# Substitutions in a minibinder against Plasmodium profilin

Target, Plasmodium profilin: MAEEYSWDSYLNDRLLATNQVSGAGLASNGTKTTKTINEGQTILVVFNEGYAPDGVWLGGTKYQFINIERDLEFEGYNFDVATCAKLKGGLHLVKVPGGNILVVLYDEEKEQDRGNSKIAALTFAKELAESSQ

Starting binder: QRFELPIPNNGKSGILTLRRDGDNYFLEFRAEDDGEEVRWSLATRDEEDVRRFLRAVQRFLEQ

In silico complex, binder last:
Amino acid sequence: MAEEYSWDSYLNDRLLATNQVSGAGLASNGTKTTKTINEGQTILVVFNEGYAPDGVWLGGTKYQFINIERDLEFEGYNFDVATCAKLKGGLHLVKVPGGNILVVLYDEEKEQDRGNSKIAALTFAKELAESSQ
Amino acid sequence: QRFELPIPNNGKSGILTLRRDGDNYFLEFRAEDDGEEVRWSLATRDEEDVRRFLRAVQRFLEQ
């Protein structure tokens, strides 16, 4: 269903438009996609091991692991959520039922913060879970 | 404003889609690896995210 409308329009309309995040990425078939293209498979290490001693890497940028919350309940759905940070910014990784992995970035220089961006990420992850049925 | 670039390489291939709408950049890389779909999508207002995404695609194509 969402694939016929392109993820880019959906991410924009439902996530970027909140102004709580600076960017959002979505890995369909998330385990395969992140195993294949993510540097050192650091996203999967976080979800599999519950920590990332060498950080989470995106496109050559290192984010320091802060925490992971497993089976976090949000508005009737459960998610695994990891938070990582760098100077003046960070990201959240959300493992969505159905196999998608969501990456949400926030930029403190744009007055975005960890808490508001996490809520935005979870709100969108819930919408993905509802669409998957 | 949508732009698609097929990217041939050393036995791996994919389709990279790039689009800009106002201040927003939209990218998607789609490929098949070992019979499974690889699909990485990005929407961002930050050109550095675009560069990071493109570097990740390049690393995949160089494997």

All structures were predicted, and binding outcomes were computed from their interfaces rather than measured.

## E36->D/R59->Y

With E36->D/R59->Y, predicted binding fell sharply. In the starting binder, E36 on strand 4 lay against target K32, and helix residue R59 formed a salt bridge with target E39. Tyrosine could not keep that charge pair, but the candidate had no reliable placement to confirm a cause. The starting design remained the template, the best design so far.

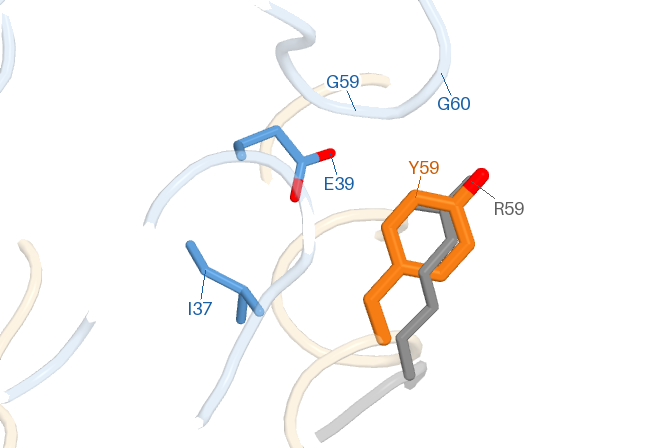
R59->Y near target I37, E39, G59 and G60, with the old side chain gray, the new one orange and target residues blue. Only one of the repeated predictions is pictured each time, with dashes for its possible hydrogen bonds; a bond that most other predictions lack is treated as absent in the text.

## S41->Y/L42->F/R52->M

It seemed that S41->Y/L42->F/R52->M left predicted affinity about where it was. On strand 4, Y41 reached target W7, and F42 covered target G23, A24, G25 and L105. In the helix, M52 retained contact with target L58 but lost arginine's hydrogen bond to target T61. Gains and losses may have cancelled, and the template was kept.

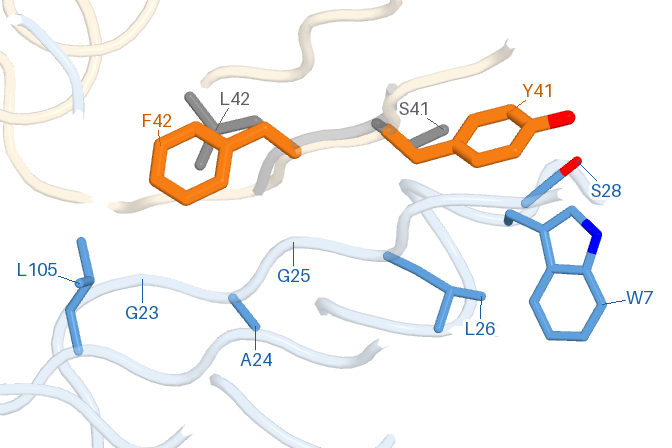
S41->Y/L42->F with target W7, G23 to L26, and L105.

## N9->S/S41->F/R52->A/R55->D

The computed verdict on N9->S/S41->F/R52->A/R55->D was strongly detrimental. Binder loop residue N9 had no stable contact, and S41 bonded to target L26 through its backbone. The helix substitutions removed arginines that had engaged target L58, G59 and T61, a plausible cost, although the complex was too uncertain to assign blame.

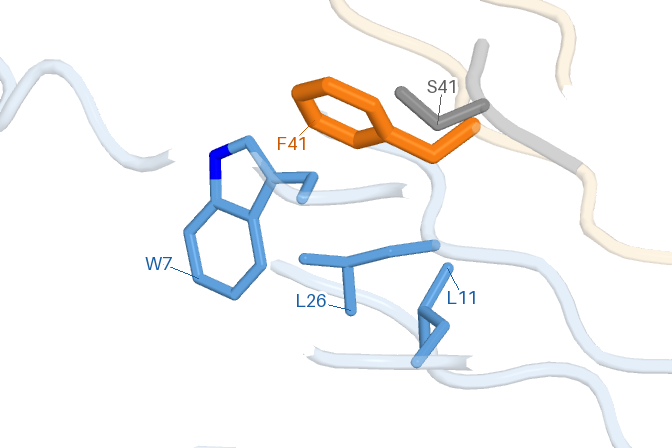
S41->F beside target W7, L11 and L26.

## N24->V/E28->S/E36->D/E37->V

Modelled binding was essentially unaffected by N24->V/E28->S/E36->D/E37->V. On strand 3, V24 traded a hydrogen bond to target N12 for packing against N12 and L16, while binder position 28 stayed peripheral. D36 hydrogen-bonded to the backbone of target T31 and K32, whereas position 37 lost its bond to target N29. The exchanges apparently balanced, and none was carried forward.

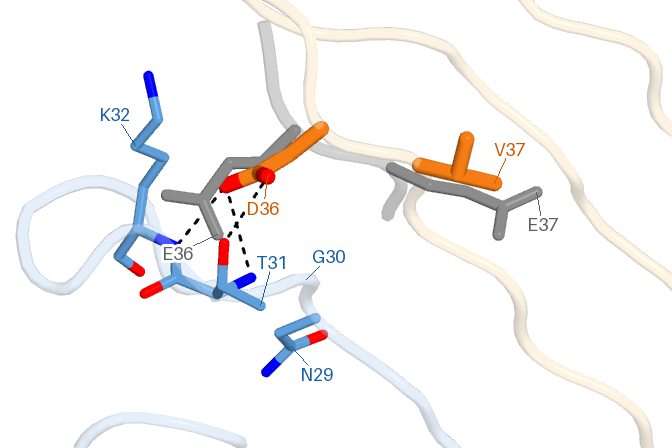
E36->D/E37->V along target N29, G30, T31 and K32.

## E37->R/L42->F/A43->G/R45->L

When E37->R/L42->F/A43->G/R45->L was introduced, the predicted complex was far weaker. Binder A43 had rested on target L11 and L16, and loop residue R45 had hydrogen-bonded to target L16 and N19. Glycine may have loosened strand 4, and leucine lacks arginine's polar tip, but no dependable structure emerged to test either idea.

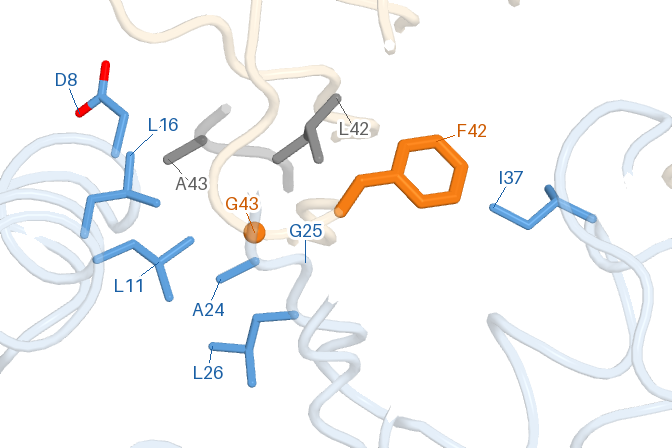
A43->G/L42->F laid onto the earlier design's pose, near target L11, L16, A24 and G25.

## E28->S/R52->A

E28->S/R52->A in the binder greatly weakened predicted binding. E28 had only grazed target W7, whereas R52 had lain across target L58, G59 and T61. The new contacts were unresolved. Since E28->S and R52->M had each appeared in a neutral candidate, shortening position 52 to alanine was the likelier cause.

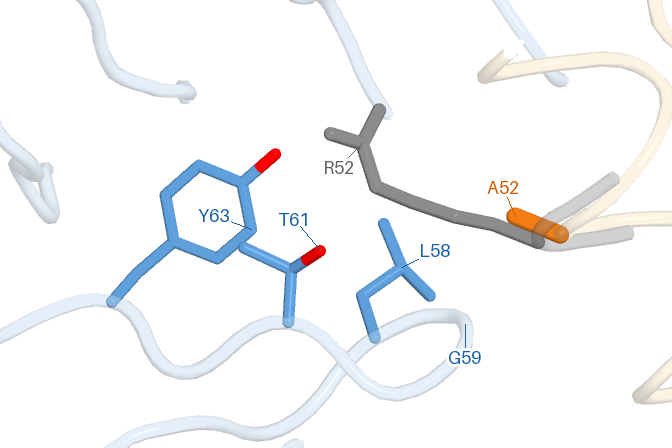
R52->A facing target L58, G59, T61 and Y63.

## E37->K/R45->K/A56->G/F60->L

With E37->K/R45->K/A56->G/F60->L, expected binding went down steeply. Binder E37 had bonded to target N29, R45 to target L16 and N19, and F60 had covered target T36 and I37. Lysine offers fewer hydrogen-bond donors than arginine, and glycine at 56 could destabilize the helix. Without a credible bound arrangement, both explanations remained conjecture.

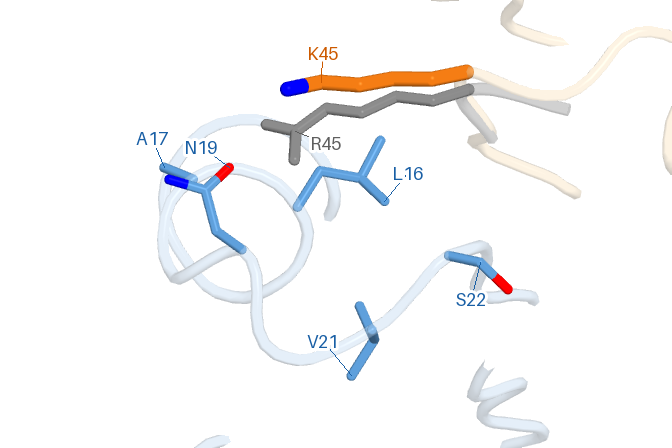
R45->K near target L16, N19 and S22.

## L42->F/A43->V/D49->N/R52->M

L42->F/A43->V/D49->N/R52->M left predicted affinity higher. F42 spread over target G23, A24, G25 and L105, where leucine had made little contact; glycines leave room for a flat ring. V43 kept its backbone bond to target A24 and extended its packing from target L11 and L16 to D8, N12 and A24. In the helix, N49 gained hydrogen bonds to target S22, and M52 rested on target L58.

F42 and M52 had already shared a neutral candidate, suggesting a role for V43 or N49, though neither was isolated. This candidate became the template.

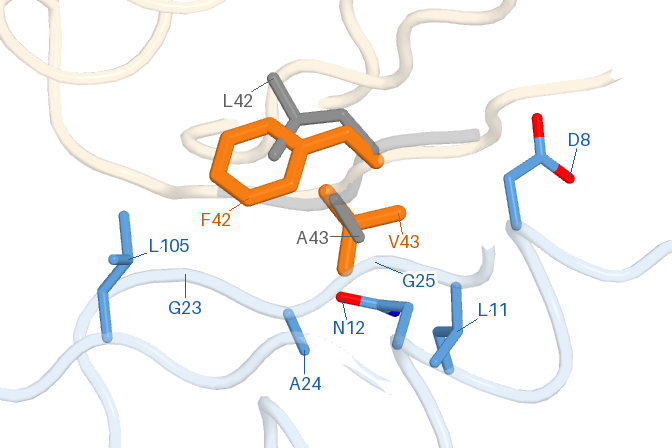
A43->V/L42->F with target D8, L11, N12, G23 to G25, and L105.

## N24->V/F60->Y

The computed verdict on N24->V/F60->Y was beneficial. V24 replaced a hydrogen bond to target N12 with nonpolar contact on target L16, which binder V43 also touched. Near the helix end, Y60 kept phenylalanine's contact with target T36 and added K35. Either could have helped, and both entered the template.

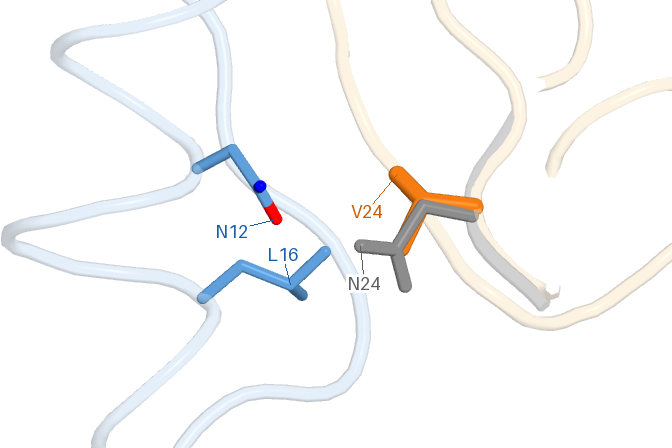
N24->V beside target N12 and L16.

## E36->D/R55->N/A56->S

Modelled binding was enhanced by E36->D/R55->N/A56->S. Where E36 had leaned on target K32, the shorter D36 hydrogen-bonded to target T31 and formed a salt bridge with target K35. Binder D33 and V38 also engaged that lysine. N55 preserved arginine's contacts with target G59, and S56 remained marginal, so the gain probably arose around target K35. All three substitutions joined the template.

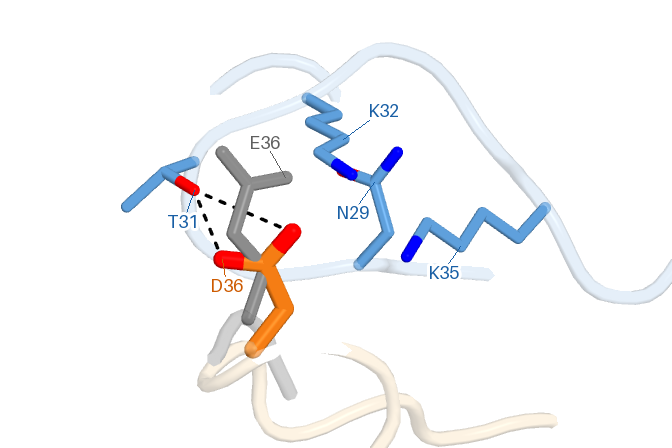
E36->D among target N29, T31, K32 and K35.

## F42->L/D46->R

When F42->L/D46->R was introduced, the predicted complex was weaker. L42 lost the ring's contacts with target G25 and L105. Loop residue R46 paired with target D107, relieving a like-charge approach but giving up aspartate's salt bridge to target K110. With one bridge exchanged for another, reduced packing was a plausible cause, alongside lost contacts at target K35.

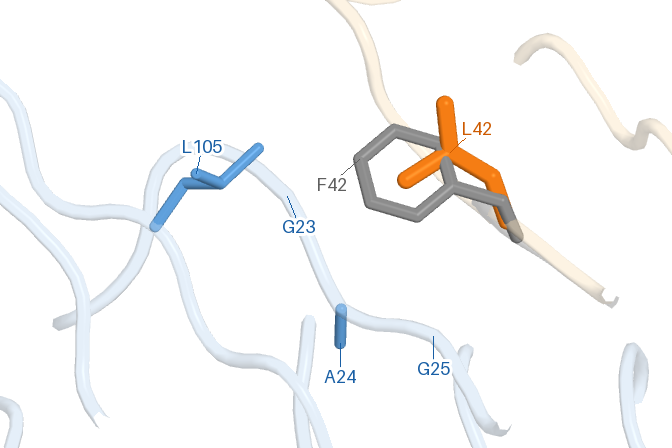
F42->L over target G23, A24, G25 and L105.

## R45->I/R59->V

R45->I/R59->V in the binder weakened predicted binding. I45 still touched target L16, and added contact with target K110 and a backbone bond to target S22. V59 lost arginine's salt bridge to target E39 and made no lasting contact, which pointed to the helix substitution as the costlier one.

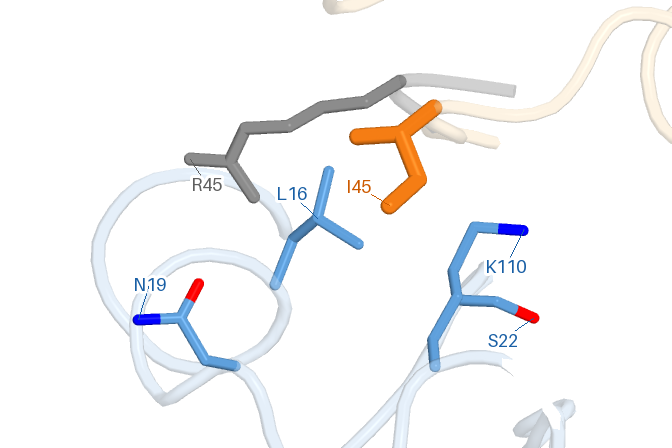
R45->I near target L16, N19, S22 and K110.

## E37->V/V43->A/S56->A

With E37->V/V43->A/S56->A, expected binding went down. V37 lost the backbone bond to target G30. A43 stayed paired with target A24 but shed valine's packing on target helix residues D8, L11, N12 and L16. Binder position 56 was marginal either way, so the strand 4 losses probably mattered more.

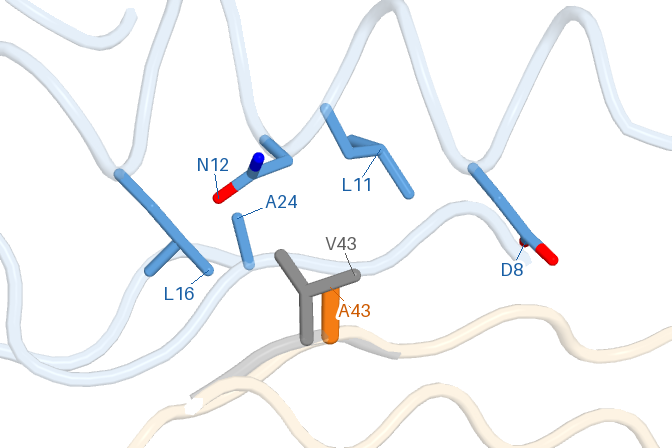
V43->A facing target D8, L11, N12, L16 and A24.

## F26->Y/D36->Y/F42->M

F26->Y/D36->Y/F42->M left predicted affinity lower. On strand 3, Y26 added a hydrogen bond to target N12. However, Y36 merely lay against target T31 and K32, without aspartate's hydrogen bond or salt bridge, and M42 hardly reached the surface phenylalanine had covered. These losses presumably outweighed the gain.

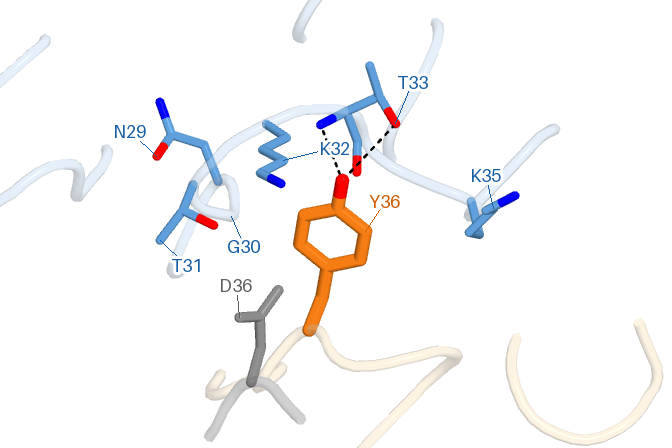
D36->Y beside target N29 to T33 and K35.

## D36->S/T44->Q

The computed verdict on D36->S/T44->Q was strongly detrimental. S36 hydrogen-bonded to target K32 in place of aspartate's links to target T31 and K35, and Q44 lost threonine's bond to the backbone of target S22. Loosening both ends of strand 4 may have contributed, though the contacts did not fully explain so large a drop.

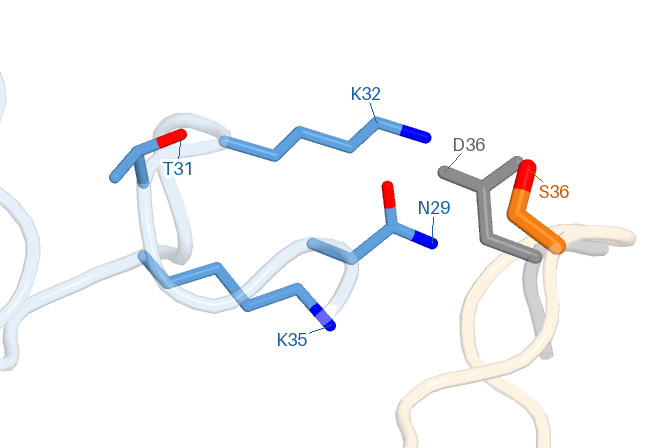
D36->S with target N29, T31, K32 and K35.

## S41->Y/V43->A/Y60->F

Modelled binding was diminished by S41->Y/V43->A/Y60->F. Y41 met the same target residues as serine, W7 and L26. A43 again withdrew from the target helix, and F60 shifted from target K35 and T36 to I37. The two reversions were therefore the likelier causes.

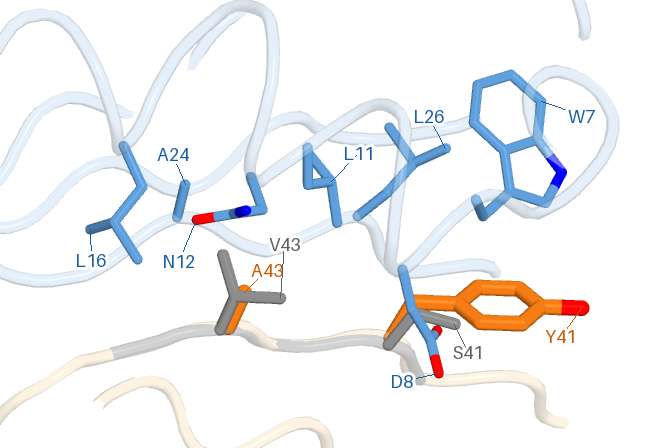
V43->A/S41->Y with target W7, L11, L16, A24 and L26.

## R39->H/W40->M/M52->T

When R39->H/W40->M/M52->T was introduced, the predicted complex was weaker. H39 preserved contacts with target W7 and S28, and T52 kept target L58 but not G59. In the middle of strand 4, W40 had spanned target G25, L26, A27, T36, I37 and V103, whereas methionine reached only I37. Losing the broad indole ring probably cost most.

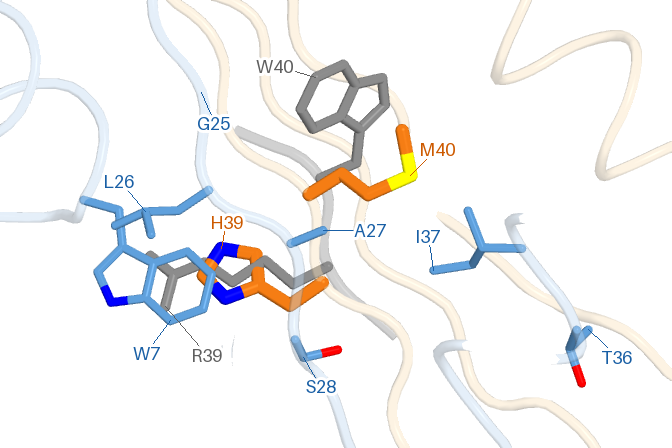
W40->M/R39->H with target W7, G25 to S28, T36 and I37.

## Final design and target preferences

The best design was the template completed by E36->D/R55->N/A56->S, which also carried L42->F/A43->V/D49->N/R52->M and N24->V/F60->Y. It was predicted to bind far better than the start, with a confidently modelled interface.

Final binder: QRFELPIPNNGKSGILTLRRDGDVYFLEFRAEDDGDEVRWSFVTRDEENVRMFLNSVQRYLEQ

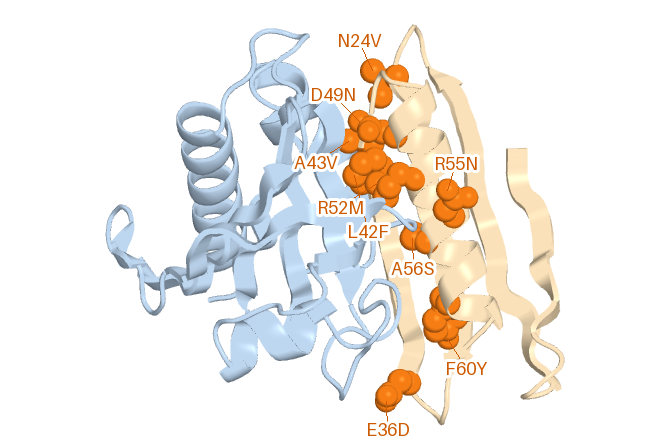
The final complex, with the target pale blue, the binder pale orange and side chains that differ from the start as orange spheres.

No substitution was tested alone, so individual preferences were inferred. The predictions favored a binder whose strand 4 paired its backbone with target A24, L26, S28 and G30. That strand did best with large aromatics at 40 and 42 over the target's small strand residues, valine at 43 against the target helix, aspartate at 36 for target K35, and threonine at 44 for target S22.

In the binder helix, the predictions favored hydrogen-bonding N49, a long side chain at 52 for target L58, positively charged R59 for target E39, and Y60 beside target K35. Nonpolar V24 on strand 3 suited target L16. The predictions argued against shrinking binder positions 40, 42, 43 or 52, removing the charge at 36 or 59, and placing glycine in the contacting strand or helix.